Mutating a minibinder against general stress protein 26

The target is general stress protein 26 from an unclassified Hyphomicrobiales bacterium, possibly just one domain of it.

Target sequence: MMTSITRADRLLAAARETMAKVTYCWAATPSEDGGVNLRVVGPIPGVFGEEDWTIWFATSGGSRKAADIRRAGRLTLGYQHQPDRAPGDYVALIGRAALVEDRSEIRDRWLEKWRVYFPGGPDDPDTVFVRLNVDRIELCVRGVTPEPFGSRHSVVERGAERKWKVVSD

Starting binder: SLKRANALKALFQSFGISEEIVEEAFDKAGVDVENFTKDSAYKAHAVMQDFIKDKGLDVDREILRGHVNMFVQIHWD

Predicted structure:
Amino acid sequence: MMTSITRADRLLAAARETMAKVTYCWAATPSEDGGVNLRVVGPIPGVFGEEDWTIWFATSGGSRKAADIRRAGRLTLGYQHQPDRAPGDYVALIGRAALVEDRSEIRDRWLEKWRVYFPGGPDDPDTVFVRLNVDRIELCVRGVTPEPFGSRHSVVERGAERKWKVVSD
Amino acid sequence: SLKRANALKALFQSFGISEEIVEEAFDKAGVDVENFTKDSAYKAHAVMQDFIKDKGLDVDREILRGHVNMFVQIHWD
Repeated sequence: MMTSITRADRLLAAARETMAKVTYCWAATPSEDGGVNLRVVGPIPGVFGEEDWTIWFATSGGSRKAADIRRAGRLTLGYQHQPDRAPGDYVALIGRAALVEDRSEIRDRWLEKWRVYFPGGPDDPDTVFVRLNVDRIELCVRGVTPEPFGSRHSVVERGAERKWKVVSD
Repeated sequence: SLKRANALKALFQSFGISEEIVEEAFDKAGVDVENFTKDSAYKAHAVMQDFIKDKGLDVDREILRGHVNMFVQIHWD
């Protein structure tokens, strides 16, 4: 039996490649009134756990996004790569989120590029991390997702078994 | 809070702006560093933009503006 690259594997690779081109992304959190609060976060590098689709980034523990995440435990990250004015590739990462305030976990994952916004660094108690455990990915990537570009996006999901499957394509 | 005021000062200094000029901008903006809000951050930034232009500082004002906007989103939103 010949082992081949699955469609899910190809979609995940396209998502990673698109994300690697994007430094700042949109972060959507549930609001108290049932809507969505939206802002830009970053820089967002894929560090520690990207291969397992866990995304870490620094934020302020006193921010509105931190309050939303404490309350709702959900986060969507939107990566859009638009090098020109034409419609560009995008990836949405959807999942469960938590704040991480443990200093050893923060120090272990700290990136110096974040110091521009957090001069107190990983030891400042206002510096916390968001941990996003991704369980659904929606993407539109030229040359990979269905043609014509933009007609529909592809969706992969994983459940408790943590195996990705294509749920729309 | 004072930590956020100091963080914005550090952001300005990361662009090569001297501590003296940063302190002067905060003083002229009249912001309360002990009760530092996002309005305070925007006021200090507006004075800094004027200083960059008037003093001829070698700072890209549009890049700085982008980083201040990001700073505000990171810390308050």

Every structure and outcome here is a computed prediction, with no laboratory measurement behind it.

What does alanine in place of the binder's Ser14 do? This serine, in helix 1, only grazes the target's Val116.

Result: Predicted binding is essentially unchanged, and the starting design remains the current lead. Alanine grazes Val116 too, so the hydroxyl seems dispensable.

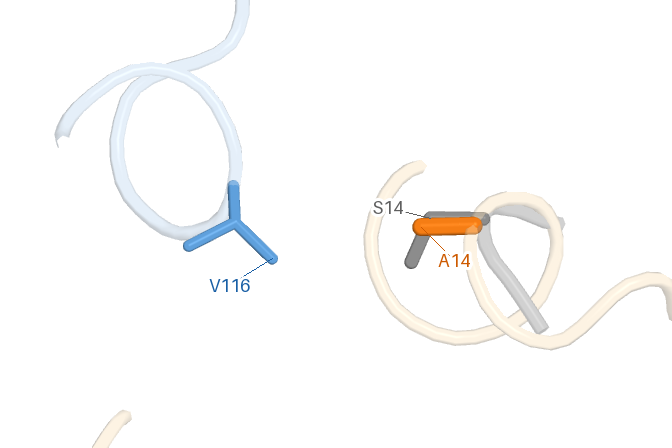
Alanine in place of Ser14 near Val116, with the old side chain gray, the new one orange and target residues blue. The close-ups each come from a single predicted structure, whose polar contacts are dashed; a bond that most other predictions lack is treated as absent in the text.

How about tyrosine in place of His75, in the binder's helix 4? The histidine hydrogen-bonds to the backbone of the target's Tyr117 and rests against Phe118.

Result: This candidate is predicted to bind more tightly and becomes the current lead. Tyrosine keeps the hydrogen bond and leans on the target's Ser60 instead of Phe118. Nearby, the binder's Gln73 gains contacts with the target's Arg39 and Lys65, while Ile74 gains Pro45 but loses a backbone bond to Lys65. The longer ring may seat this stretch better.

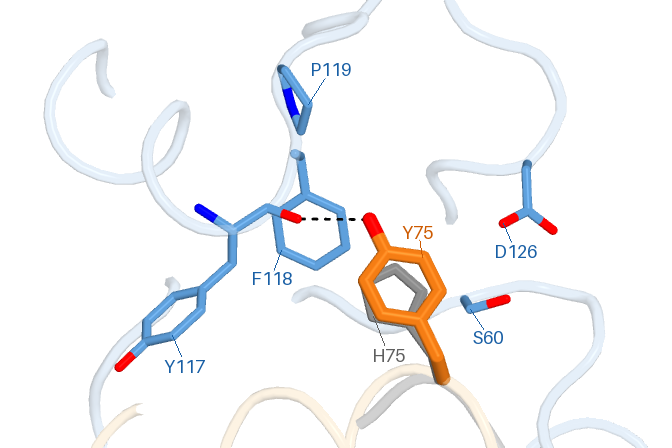
Tyrosine in place of His75, with the target's Ser60, Tyr117 and Phe118.

Can lysine stand in place of the binder's new Tyr75, which touches the target's Ser60 and bonds to the Tyr117 backbone?

Result: The mutation is predicted to destabilize the complex, so tyrosine stays. Lysine still makes the hydrogen bond but loses Ser60, suggesting that a flexible chain cannot supply the ring's packing.

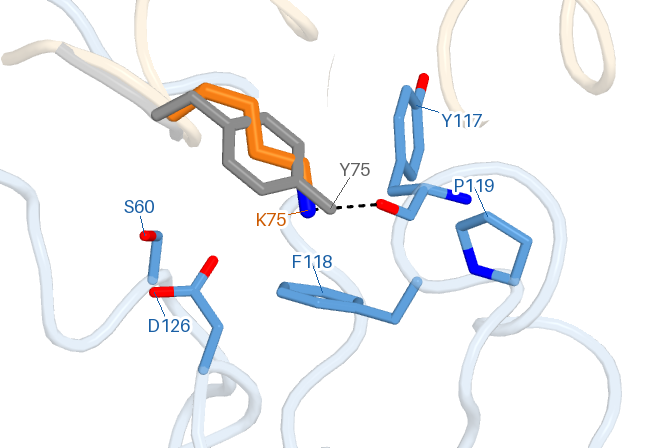
Lysine in place of Tyr75, with the target's Ser60, Tyr117 and Phe118.

What happens with arginine in place of the binder's Trp76? This helix 4 residue forms a backbone-to-backbone hydrogen bond with the target's Arg64.

Result: Binding is predicted to be much weaker, and the binder can no longer be placed reliably. A backbone bond alone doesn't explain this, though added positive charge may be unwelcome near the target's Arg64 and Lys65.

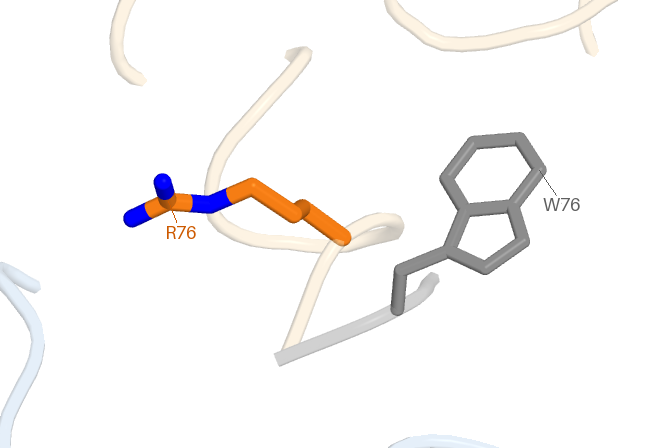
Arginine in place of Trp76, with no target residue near enough to draw.

What about phenylalanine in place of the binder's Ile74? Set in helix 4, the isoleucine nestles against the target's Pro45, Thr59, Tyr117 and Phe118, while its backbone bonds to Thr59 and Ser60.

Result: The change is predicted to destabilize the complex greatly. Phenylalanine keeps Pro45, Tyr117 and the Thr59 bond but loses the rest, and the binder's Met70 leaves the target's Tyr117. The ring is probably the wrong shape for this space.

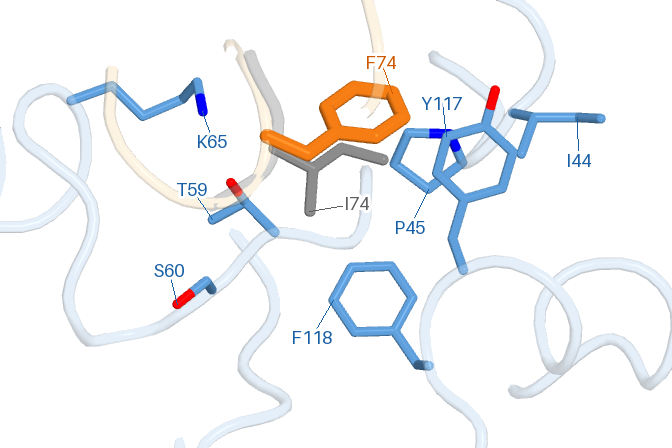
Phenylalanine in place of Ile74, with the target's Pro45, Thr59, Tyr117 and Phe118.

How does asparagine fare in place of the binder's Tyr75, the partner of the target's Ser60 and Tyr117 backbone?

Result: This candidate is predicted to bind far more weakly. Asparagine only skims the target's Ser60, Gly62, Ser63 and Tyr117. It can donate a hydrogen bond, but appears too short to make this one.

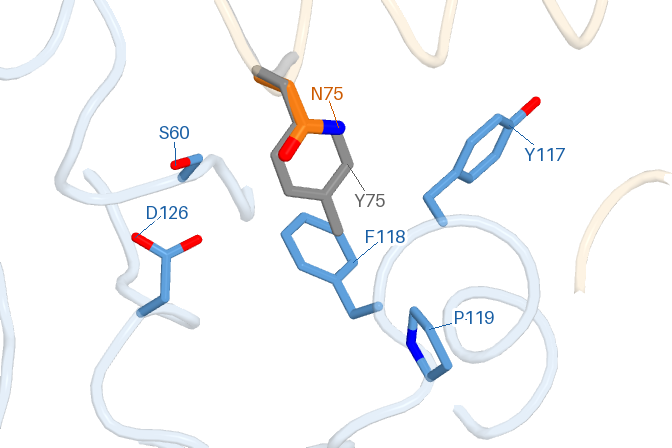
Asparagine in place of Tyr75, with the target's Ser60, Tyr117 and Phe118.

What follows from glutamate in place of the binder's Lys3, which forms a salt bridge from helix 1 to the target's Asp124?

Result: Weaker binding is predicted, and lysine is kept. Glutamate puts a negative charge beside Asp124, likely turning attraction into repulsion.

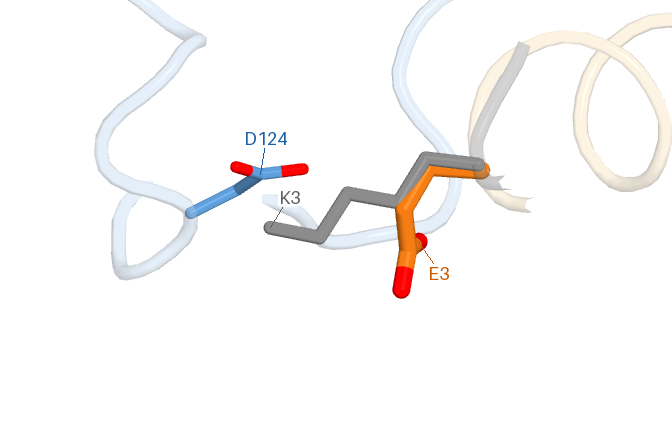
Glutamate in place of Lys3, with the target's Asp124.

Could isoleucine serve in place of the binder's Tyr75, against the target's Ser60 and Tyr117 backbone?

Result: It is predicted to destabilize the complex severely. Isoleucine merely brushes the target's Ser60, Gly62 and Ser63, and the binder's His67 and Met70 stop packing against Tyr117. Its side chain has no hydrogen-bond donor, which plausibly loosens the surrounding helix's hold.

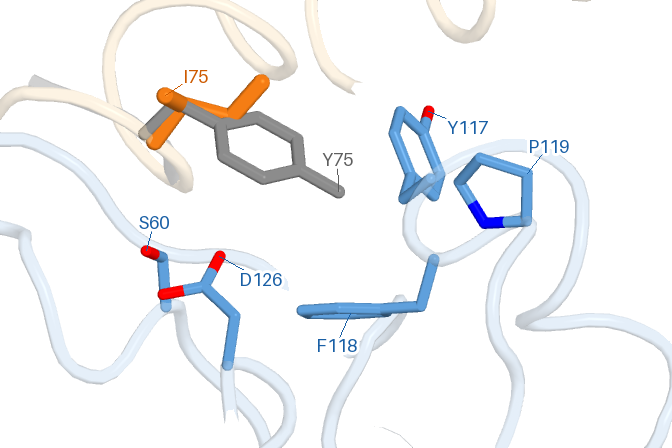
Isoleucine in place of Tyr75, with the target's Ser60, Tyr117 and Phe118.

What does arginine do in place of Asp77, the binder's C-terminal loop residue? The aspartate forms salt bridges with the target's Arg39 and Arg64, and backbone hydrogen bonds with both and with Lys65.

Result: The candidate is predicted to bind much more weakly, with no dependable bound arrangement. A positive side chain cannot make those salt bridges and is probably repelled by this basic patch.

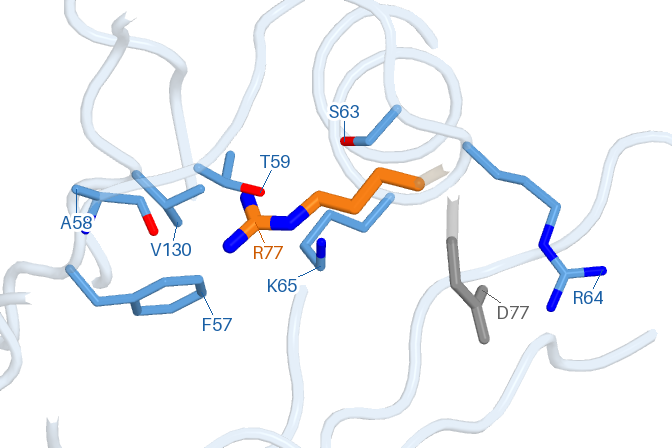
Arginine in place of Asp77, overlaid on the earlier design's pose, with the target's Thr59, Arg64 and Lys65.

How about threonine in place of the binder's Ile74, which lies among the target's Pro45, Thr59, Tyr117 and Phe118?

Result: This mutation is predicted to destabilize the complex. Threonine's backbone bonds to the target's Thr59 and Lys65, but of the packing partners only Phe118 remains. Though branched like isoleucine, it seems too small and polar to fill the space.

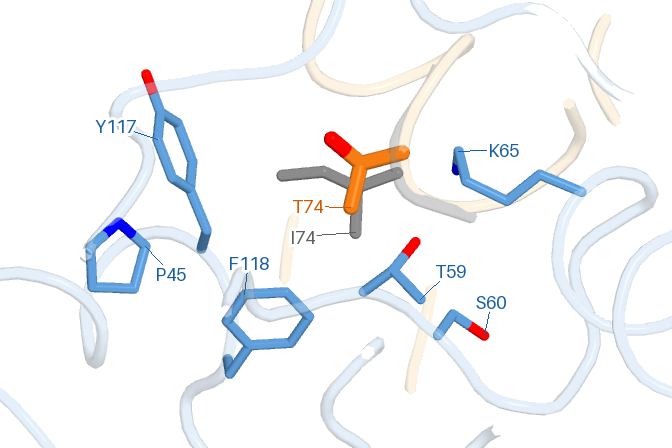
Threonine in place of Ile74, with the target's Thr59, Lys65 and Phe118.

Does glutamate in place of the binder's Lys53 matter? This helix 3 residue has no lasting contact with the target.

Result: Predicted binding holds about level, and the current lead stands. Glutamate makes no lasting contact either, presumably why the charge reversal goes unnoticed.

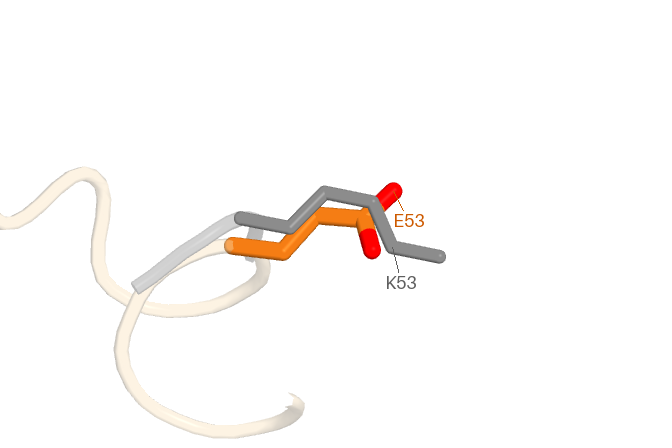
Glutamate in place of Lys53, with no target residue near enough to draw.

What comes of asparagine in place of the binder's Ile74, with its contacts to the target's Pro45, Thr59, Ser60, Tyr117 and Phe118?

Result: The candidate is predicted to bind more weakly. Asparagine retains only Phe118 and the Ser60 backbone bond. As with threonine, a small polar group looks ill-suited to these mostly nonpolar neighbors.

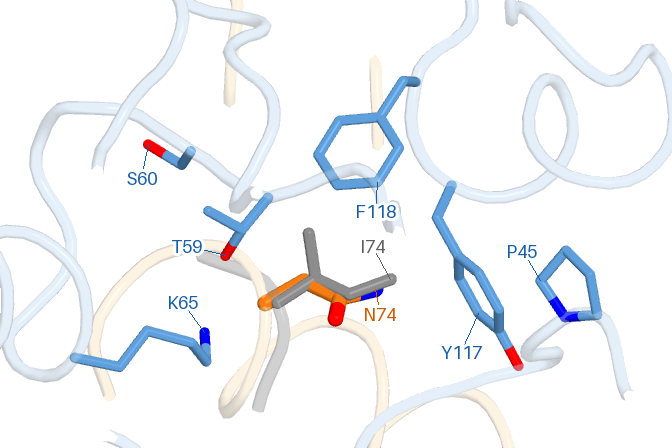
Asparagine in place of Ile74, with the target's Ser60, Tyr117 and Phe118.

And glutamine in place of the binder's Ser14, at the fringe of the target's Val116?

Result: The complex is predicted to be about as stable as before, so serine stays. Glutamine also just skims Val116, and some helix 4 contacts shift without net effect. This position appears tolerant.

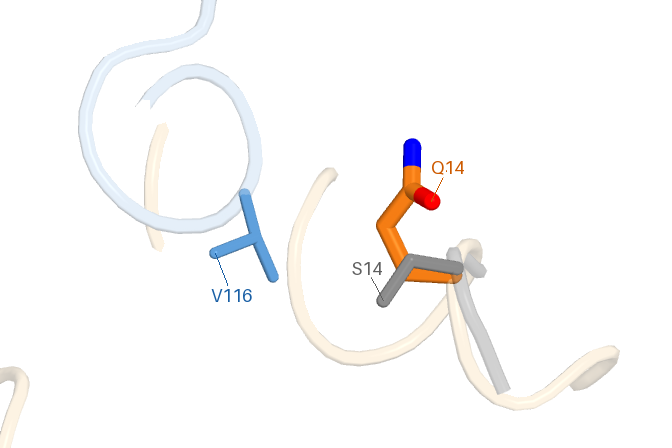
Glutamine in place of Ser14, with the target's Val116.

What about phenylalanine in place of the binder's Ala10, which sits in helix 1 against the target's Pro119?

Result: The mutation is predicted to stabilize the complex, and this candidate, still carrying Tyr75, becomes the current lead. The ring keeps Pro119 and also reaches the target's Arg115 and Val116, although the binder's Ile74 loses Pro45. It likely covers nonpolar surface that alanine left exposed.

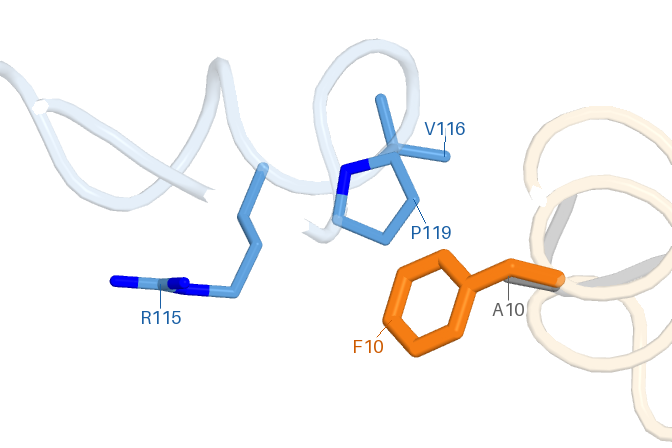
Phenylalanine in place of Ala10, with the target's Arg115, Val116 and Pro119.

How does phenylalanine do in place of the binder's Tyr75, which meets the target's Ser60 and bonds to the Tyr117 backbone?

Result: Much weaker binding is predicted. The ring lies against the target's Ser60 and Phe118, but the hydrogen bond is gone. Since only a hydroxyl was removed, that bond is very likely central to tyrosine's value.

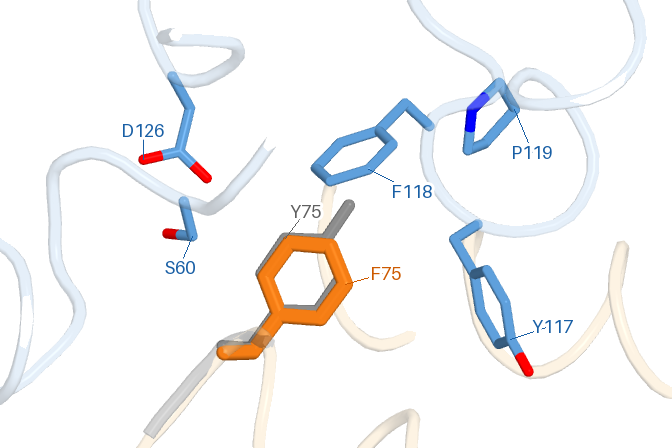
Phenylalanine in place of Tyr75, with the target's Ser60, Tyr117 and Phe118.

What happens with proline in place of the binder's Leu11, a helix 1 residue that in the current lead presses against the target's Tyr117?

Result: Proline is predicted to destabilize the complex sharply. It only grazes the target's Val116, and the binder's neighboring Phe10 loses Arg115 and Val116. Lacking a backbone NH, proline probably distorts the helix as well as giving up leucine's contact.

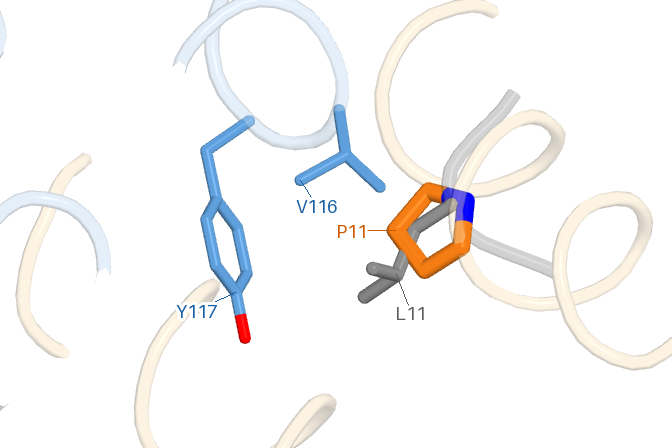
Proline in place of Leu11, with the target's Val116 and Tyr117.

Would leucine work in place of the binder's Tyr75, beside the target's Ser60 and Tyr117 backbone?

Result: This candidate is predicted to bind far more weakly, and its position on the target is uncertain. Leucine has neither a ring nor a side-chain donor, which fits the pattern at this position.

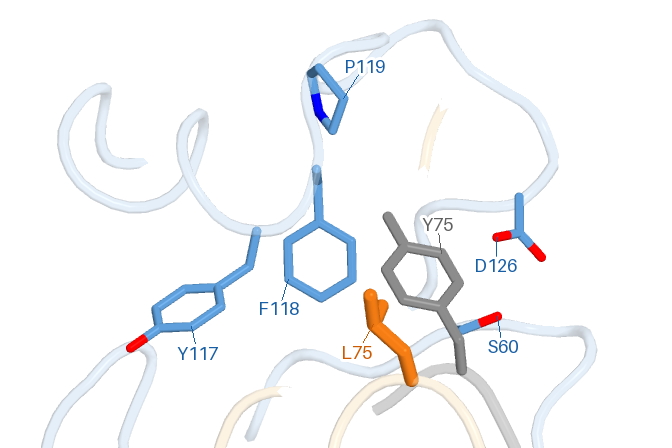
Leucine in place of Tyr75, with the target's Ser60, Tyr117 and Phe118.

What does methionine do in place of the binder's Ile74, now lodged against the target's Thr59, Tyr117 and Phe118, with backbone bonds to Thr59 and Ser60?

Result: It is predicted to destabilize the complex substantially. Methionine keeps most of these contacts but stops packing against Thr59, while the binder's Phe10 and Leu11 lose the target's Arg115 and Tyr117, respectively. The longer chain may nudge the binder out of position, though the contacts only partly explain so large an effect.

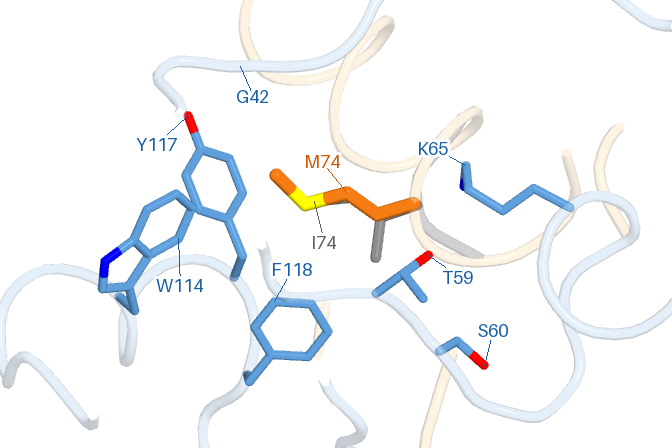
Methionine in place of Ile74, with the target's Thr59, Ser60, Tyr117 and Phe118.

The best design overall carries tyrosine in place of His75 and phenylalanine in place of Ala10. It is predicted to bind far more tightly than the starting design, with a confidently modelled interface.

Final binder: SLKRANALKFLFQSFGISEEIVEEAFDKAGVDVENFTKDSAYKAHAVMQDFIKDKGLDVDREILRGHVNMFVQIYWD

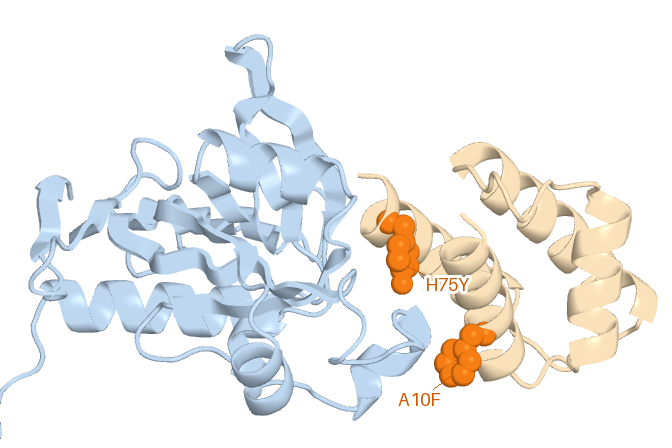
The final complex, with the target pale blue, the binder pale orange and the side chains that differ from the start as orange spheres.

The predictions favor a binder that grips the target with helix 1, helix 4 and its C-terminus. In helix 1, they favor a positive charge at position 3 facing the target's Asp124, an aromatic ring at 10 over Arg115, Val116 and Pro119, and leucine rather than proline at 11 against Tyr117. Binder positions 14 and 53 tolerate the changes tried.

In helix 4, His67, Met70 and Gln73 contribute modelled contacts but were never mutated. Position 74 favors compact, nonpolar isoleucine: smaller polar residues are predicted to weaken binding, and longer or bulkier ones more so. Position 75 favors tyrosine, whose ring and hydroxyl can both meet the target's Ser60 and bond to the Tyr117 backbone, so side chains that are short or lack a donor are best avoided. At the binder's tail, the predictions favor keeping Trp76 and the acidic Asp77, and avoiding arginine near the target's Arg39, Arg64 and Lys65.